Fitting a nanobody to leucyl/phenylalanyl-tRNA--protein transferase

The surface this nanobody covers on leucyl/phenylalanyl-tRNA--protein transferase, from Bacteroidota, combines strands bearing aromatic and aliphatic side chains, loops with several acidic residues, and a short stretch of helix. Every structure and outcome described here comes from computational prediction, not from measurement.

The target sequence is: MPYRLNPNTLDFPPVQYADEDGLLAVGGDLSEERIIKAYKNGIFPWYSDYSPILWWSPDPRFVILPNNFKFAKSLRPILRKQEFKVTFNKAFERVMQHCKMAYRPDQEGTWITSEMQQAFINLHYQGFAHSVEVWKNDKLVGGLYGEIVGTCFFGESMFALENNASKVGFVVLMKNLLANGFEMIDCQVFTEHLSRFGADMIPREEFIERLEKGKEKIFDKENFEKNFNDSAEFIL

The starting nanobody is: QLQLVESGGGLVQAGGSMRLSCAASRNLFMYVRGWHRQAPGKQRELVAKIVPFSAYYADSVKGRFTISRDNTKNTVYLQMNSLKVEDTAVYYCAAHFPKFGDDYWGQGTQVTVSS

Modelled complex:
């Protein structure tokens, strides 16, 4: 049975207490301090409306390691045309809203609750959560968001309103992350979409070791934003 | 690469019971898993779905059908009791991960309820 969090502390149980599905703990809150502590320990919140807050640390963990990153040849002409403009941290709230709406409920319930949305917006203004925007003709047509701890990027969600928009945004992000010494992209759980970009399973113990090593470097947000590059010359 | 394989369909008398199974080729612990059906001449409709700690049922099957899962086998079940002729349809299992909009479908299994 999952551990019930003590509301009076920010402590999480050791990640080895997660069950065979990766469920570690139930409850707590979505305070900024608790969420930051969770990600720093390889733990993430993911839950639907009408359930308690659920905290996860899967074993194995789905990640992209730098040497495994790849993308389909069919994307190269699209990147070369540069019809999409890609930016970083220009419209986090809009990106978050689009990701939330993509999961709104013809299906009863959503995995991006209003409380989670507000928590990650707050974390963005603290410099913990970040967004990638994909523009065409000055319209936001795709994007994604995630968090950074040291040299690890935690991918949360993405949306596309036009074919390939989210893929373009992801490739541009990945090229900038790798050029800035990022060593791991956490994808959390298997999807065929991210498998095509080189994501694969690693043991949770290895994931935690890599996360801890990556914390030795502090993310230089200002420099990353200043040098963020979406040119075909840089990407290709 | 991700595959869903249904089993358990067939012919059954009205009032009878049947259990459908849907095995996935990978652990899908955070996915929405479920069953849809399509009767002759009708649109495909949701029958039941399951997420962590919750299940949802169409009104037409509430109290008669139960969705469950065994994550150690990557398998979702639909237990169908008190079957009616109106339950005759092709039943499709589905898996959906909300984060990216990926949908996966099985090939379907026929359930025929005879009077």
């Amino acid at each position: 049975m999952p551990y019930r969090l003590n509301p009076n502390t920010l402590d999480f149980p050791p990640v080895q207490y997660a069950d065979e599905d990766g469920l570690l703990a139930v409850g707590g809150d979505l305070s900024e301090e608790r969420i930051i502590k969770a990600y720093k320990n390889g733990i993430f919140p993911w839950y639907s409306d009408y359930s308690p807050i659920l905290w996860w640390s899967p074993d194995p963990r789905f990640v992209i390691l730098p040497n495994n990153f790849k993308f389909a040849k069919s994307l190269r002409p699209i990147l070369r045309k540069q019809e999409f403009k890609v930016t970083f941290n220009k419209a986090f709230e809009r990106v978050m809203q689009h990701c939330k709406m993509a999961y709104r409920p013809d299906q009863e319930g959503t995995w991006i609750t209003s409380e989670m949305q507000q928590a990650f917006i707050n974390l963005h203004y603290q410099g913990f959560a970040h967004s990638v925007e994909v523009w065409k003709n000055d319209k936001l047509v795709g994007g994604l968001y995630g968090e950074i701890v040291g040299t690890c990027f935690f991918g949360e969600s993405m949306f596309a309103l036009e074919n390939n928009a989210s893929k373009v945004g992801f490739v541009v992000l990945m090229k900038n992350l790798l050029a800035n010494g990022f060593e791991m992209i956490d994808c959390q759980v298997f999807t065929e979409h991210l498998s095509r970009f080189g994501a694969d399973m690693i043991p949770r113990e290895e994931f935690i070791e890599r996360l801890e090593k990556g914390k030795e470097k502090i993310f230089d947000k200002e420099n990353f934003e200043k040098n963020f590059n979406d040119s075909a010359e840089f990407i290709l | 690469q991700l595959q869903l394989v249904e089993s358990g369909g067939g012919l059954v008398q009205a009032g009878g019971s049947m259990r459908l199974s849907c095995a996935a080729s990978r652990n899908l612990f955070m996915y929405v898993r479920g069953w849809h059906r399509q009767a002759p001449g009708k649109q495909r409709e949701l029958v039941a779905k399951i997420v962590p700690f919750s299940a949802y049922y169409a009104d037409s099957v509430k109290g008669r059908f139960t969705i469950s899962r065994d994550n150690t086998k990557n398998t979702v079940y639909l237990q169908m009791n008190s079957l009616k002729v109106e339950d005759t349809a092709v039943y499709y299992c589905a898996a959906h991960f909300p984060k990216f909009g990926d949908d996966y479908w099985g090939q379907g299994t026929q359930v025929t309820v005879s009077s």

Residues are numbered sequentially along each chain, not by an antibody scheme. Each trial modifies the baseline, the best design so far, and is compared with it.

What happens with P to E at position 98 and D to E at position 102, both in the binder's CDR3? The pair is predicted to be neutral, so the baseline stays. Position 98 trades packing against target Y103 and W111 for a hydrogen bond to the W111 backbone. The longer E102 rests against target T191 and H193, which aspartate only grazes, and bonds to the H193 backbone. Gains and losses may cancel.

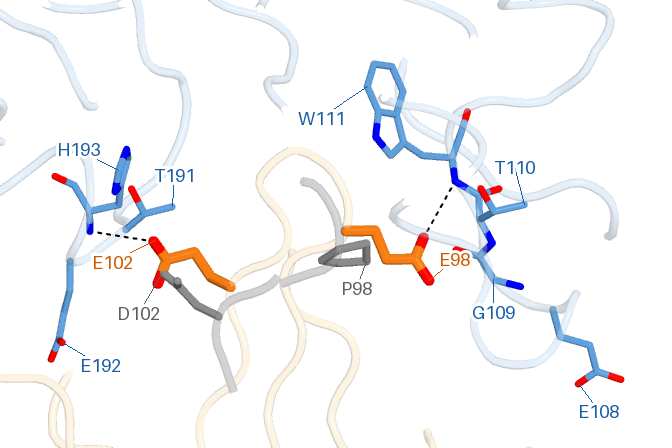
P to E at position 98 and D to E at position 102, with old side chains gray, new ones orange, and target residues including W111, T191 and H193 blue. Only one of the repeated predictions is pictured each time, with dashes for its possible hydrogen bonds; the text follows the consensus of the predictions, so the two can differ.

How does CDR3 respond to F to M at position 97 and K to L at position 99? These substitutions are predicted to be deleterious and are dropped. In the baseline, F97 lies against target W46, V189 and T191, while K99 contacts target E156 and hydrogen-bonds with S157 and Q188. The variant cannot be placed reliably, so its own contacts are unknown.

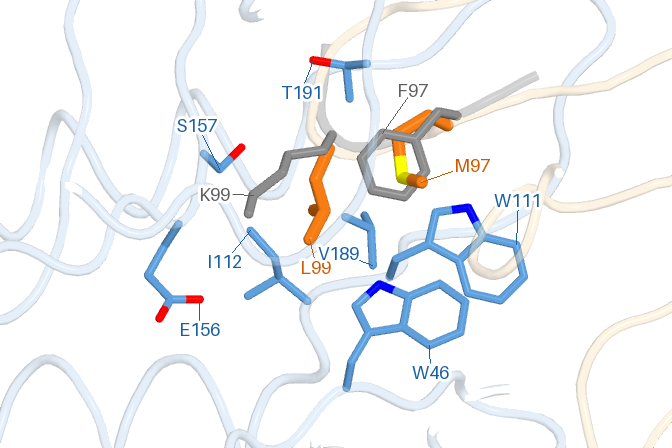
F to M at position 97 and K to L at position 99, with target W46, E156, S157 and V189.

What about F to G at position 29 and M to N at position 30 in CDR1, with P to E at position 98? The set is predicted to be strongly deleterious, and no dependable complex emerges. Baseline F29 touches target D21 and W56, and M30 sits among target F44, W46, W56 and V189. Polar asparagine plausibly suits that oily patch poorly, though its effect is not isolated.

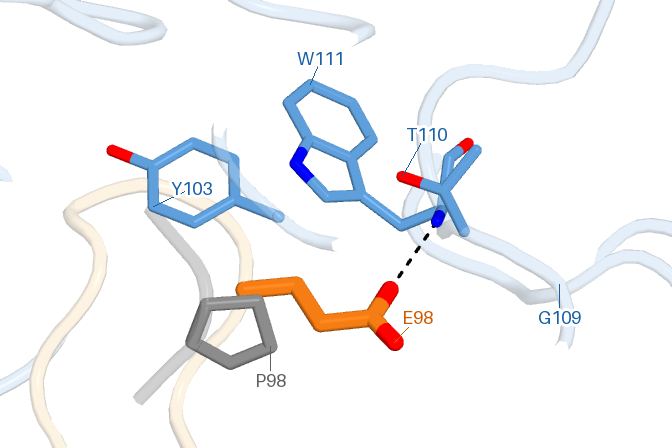
P to E at position 98, with target Y103 and W111.

How do R to L at position 26 in CDR1 and K to S at position 99 fare? They are predicted to be deleterious, leaving the starting design as the baseline. The arginine lying on target F190 goes, as does the lysine reaching target E156 and Q188. The variant's placement is too uncertain to show which loss matters.

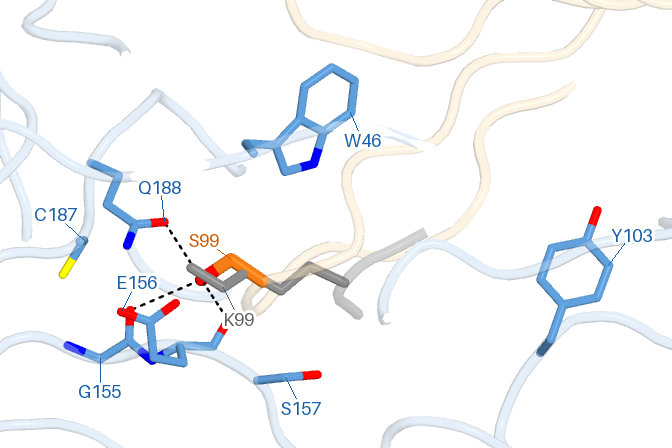
K to S at position 99, with target E156, S157 and Q188.

What follows from K to P at position 99, F to W at position 100 and D to E at position 102? This CDR3 combination is predicted to be beneficial and becomes the baseline. P99 gives up lysine's bond to target Q188 but keeps the backbone bond to S157, adds one to M158, and meets W46 and W111. Like phenylalanine, W100 contacts target M158, T191 and L194, and its larger ring also reaches G155 and E156. E102 bonds to the target backbone at E192 and H193. Fuller packing and a stiffer loop may both help, and a positive charge at 99 appears dispensable.

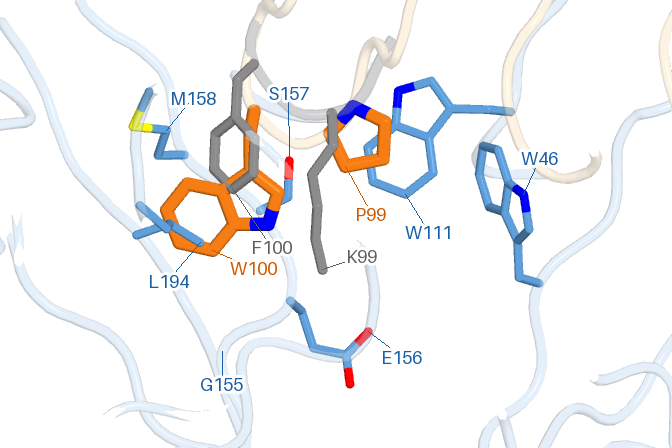
K to P at position 99 and F to W at position 100, with target W46, W111, M158 and L194.

Where do F to Y at position 53 in CDR2 and F to N at position 97 lead? The result is predicted to be deleterious and is set aside. Y53 retains phenylalanine's contacts with target L23 and L54, but N97 loses target W46 and V189 and scarcely reaches T191. The missing ring at 97 is the likelier cause.

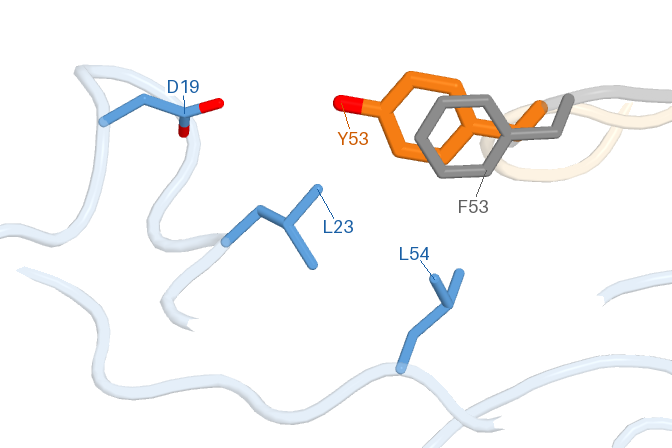
F to Y at position 53, with target D19, L23 and L54.

What comes of F to G at position 29 with S to F at position 54 in CDR2? Together they are predicted to be beneficial, and both are carried forward. Glycine largely gives up contact with target D21 and W56, while F54 loses serine's bond to the backbone of target Y50 and finds no stable partner. The contacts do not explain this gain.

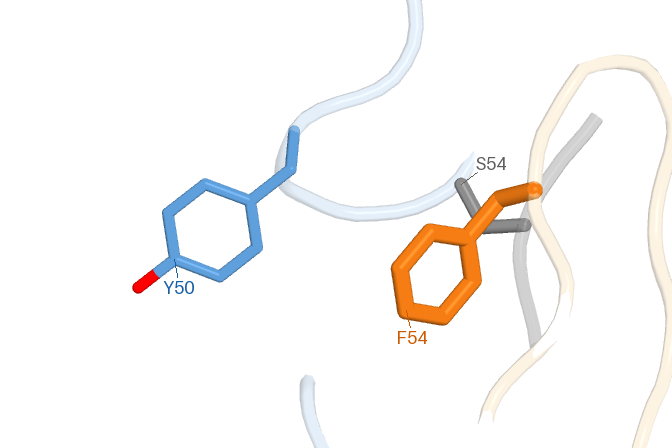
S to F at position 54, with target Y50.

How does this baseline take M to Q at position 30, Y to T at position 31 and F to V at position 53? The trial is predicted to be strongly deleterious, with no trustworthy arrangement of the chains. It replaces the methionine in the target's aromatic patch, the tyrosine bonded to the backbone of target F190, and the ring against target P2, V26, P52 and L54. Any of these losses could contribute.

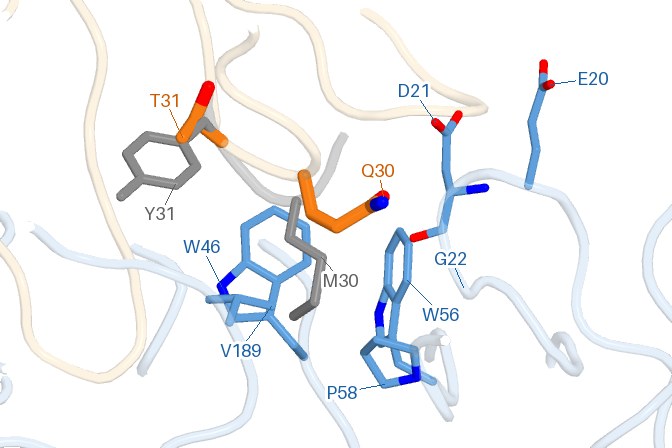
M to Q at position 30 and Y to T at position 31, with target W46, W56 and V189.

What is the effect of G to V at position 29, M to F at position 30 and Y to D at position 56? It is predicted to be strongly deleterious, and the baseline stands. V29 touches target D21, F30 exchanges target F44 for P58, and the binder shifts. In CDR2, D56 puts a negative charge beside target E108, where tyrosine packs in the baseline. Repulsion and crowding are both plausible causes.

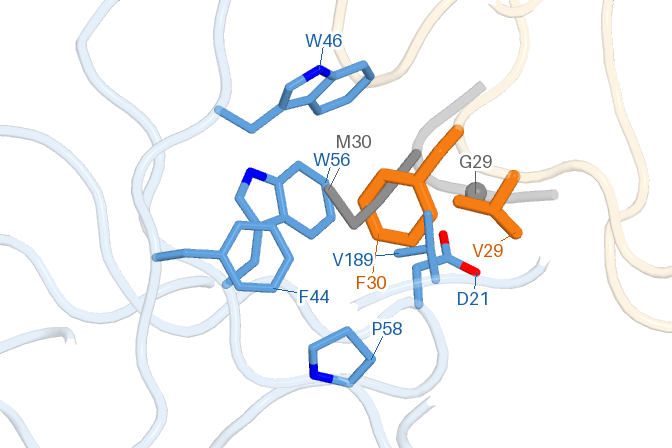
G to V at position 29 and M to F at position 30, with target D21, W46, W56 and P58.

What if G to H at position 29 accompanies W to A at position 100? This pair is predicted to be strongly deleterious and is discarded. H29 gains contact with target D21 and a bond to the E20 backbone, but A100 loses nearly all of tryptophan's packing, including that against target M158 and L194. The vacated space probably outweighs the new contacts.

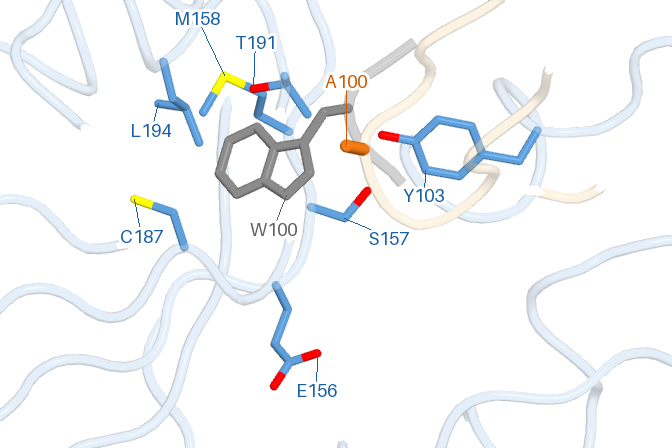
W to A at position 100, with target E156, M158, T191 and L194.

How do F to H at position 53 and P to A at position 98 compare with the baseline? They are predicted to be deleterious, so neither is kept. Of phenylalanine's target partners, the more polar H53 retains only P2, losing V26, P52 and L54. A98 still meets target W111, though it may leave the loop more flexible than proline does.

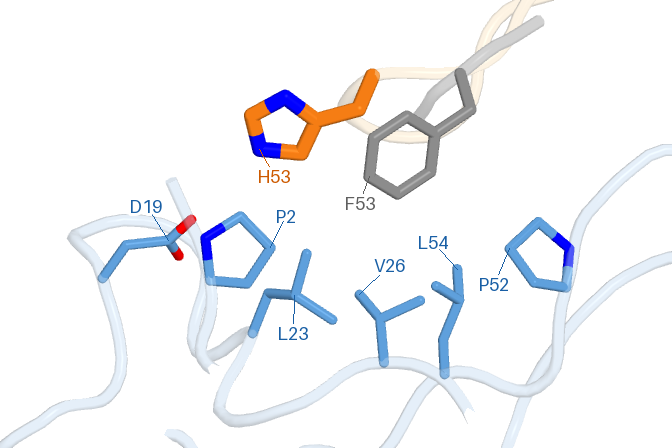
F to H at position 53, with target P2, V26, P52 and L54.

What do V to I at position 32 in CDR1 and F to Y at position 97 bring? The change is predicted to be beneficial and gives a new baseline. Valine has no consistent target contact, whereas the longer isoleucine reaches target W46. Y97 preserves the aromatic packing against target W46 and V189. Better coverage of W46 may explain the gain, along with a new salt bridge from binder R33 to target D21.

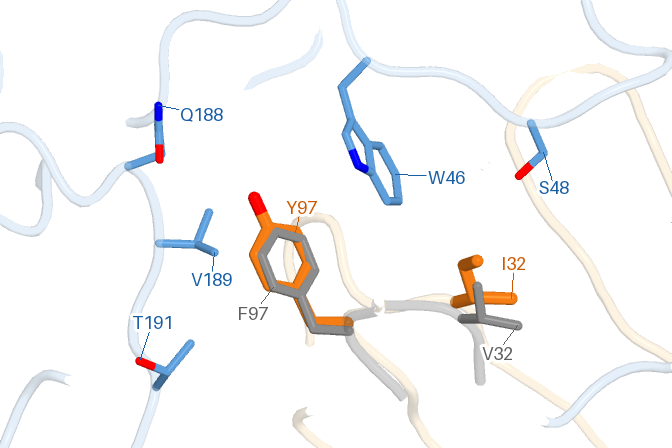
V to I at position 32 and F to Y at position 97, with target W46 and V189.

What results from M to A at position 30, V to L at position 51 in CDR2 and P to E at position 98? The combination is predicted to be strongly deleterious and is not adopted. A30 keeps target W56 and bonds through its backbone to W46, but loses F44 and V189. Valine at 51 only brushes target S48, and leucine finds no lasting contact. E98 still touches target W111 and adds W46, perhaps at a cost for placing charge among aromatic rings.

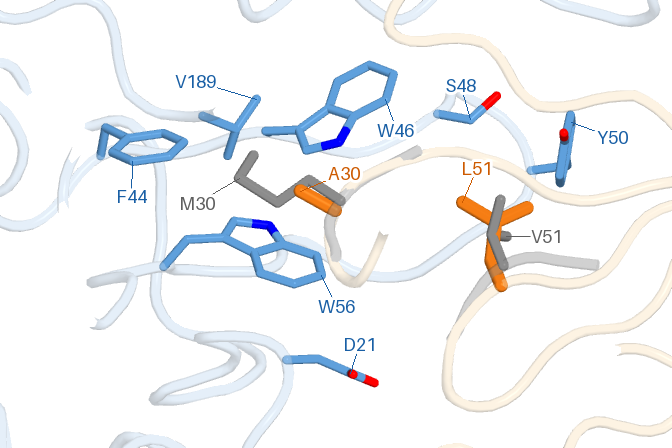
M to A at position 30 and V to L at position 51, with target F44, W46, S48 and W56.

And what if M to A at position 30 and V to L at position 51 come with P to G at position 52? This version is predicted to be beneficial and becomes the baseline. A30 behaves as in the previous trial, and G52 surrenders most of proline's packing against target L23, L54 and W56. L51, however, now settles against target W46, Y47, L54 and W56. Glycine may let CDR2 bend so that leucine takes over part of methionine's role, although the two trials also differ at position 98.

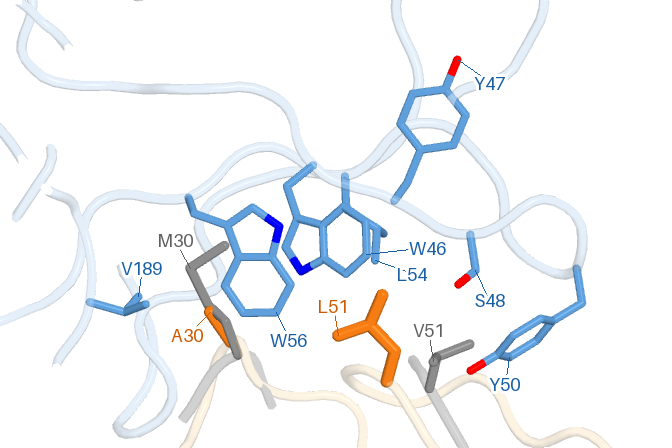
M to A at position 30 and V to L at position 51, with target W46, Y47, L54 and W56.

This design is the best overall and is predicted to be far better than the start. It carries G29, A30, I32, L51, G52, F54, Y97, P99, W100 and E102.

Its sequence is: QLQLVESGGGLVQAGGSMRLSCAASRNLGAYIRGWHRQAPGKQRELVAKILGFFAYYADSVKGRFTISRDNTKNTVYLQMNSLKVEDTAVYYCAAHYPPWGEDYWGQGTQVTVSS

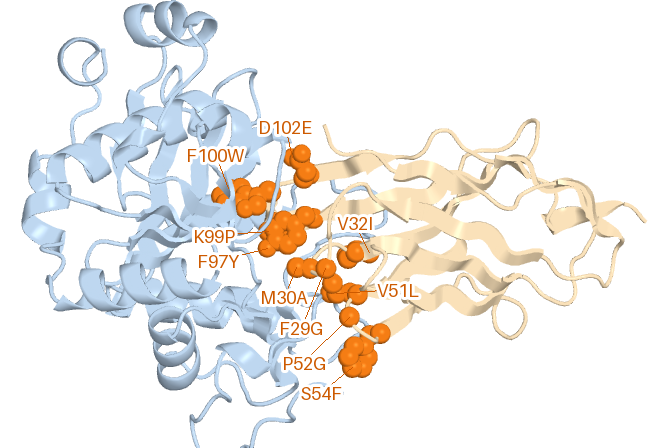
The whole final complex, with the target pale blue, the binder pale orange, and side chains that differ from the start as orange spheres.

The predictions favor a binder that covers target W46 and W56 with hydrophobic side chains: isoleucine at 32, an aromatic ring at 97, and either methionine at 30 or, better, alanine there together with L51 and G52. In CDR3 they favor prolines at 98 and 99 against target W111, a large aromatic at 100 against target M158 and L194, and glutamate at 102 bonding to the target backbone. Binder Y31 and F53 add a hydrogen bond and nonpolar packing, and in the final model F54 lies against target Y50 and P52.

The predictions disfavor designs with polar or bulky aromatic residues at 30, no ring at 97 or 100, a smaller residue at 53, or an acid at 56 near target E108. Because every trial combines substitutions, these preferences are inferences, and each may depend on its neighbors.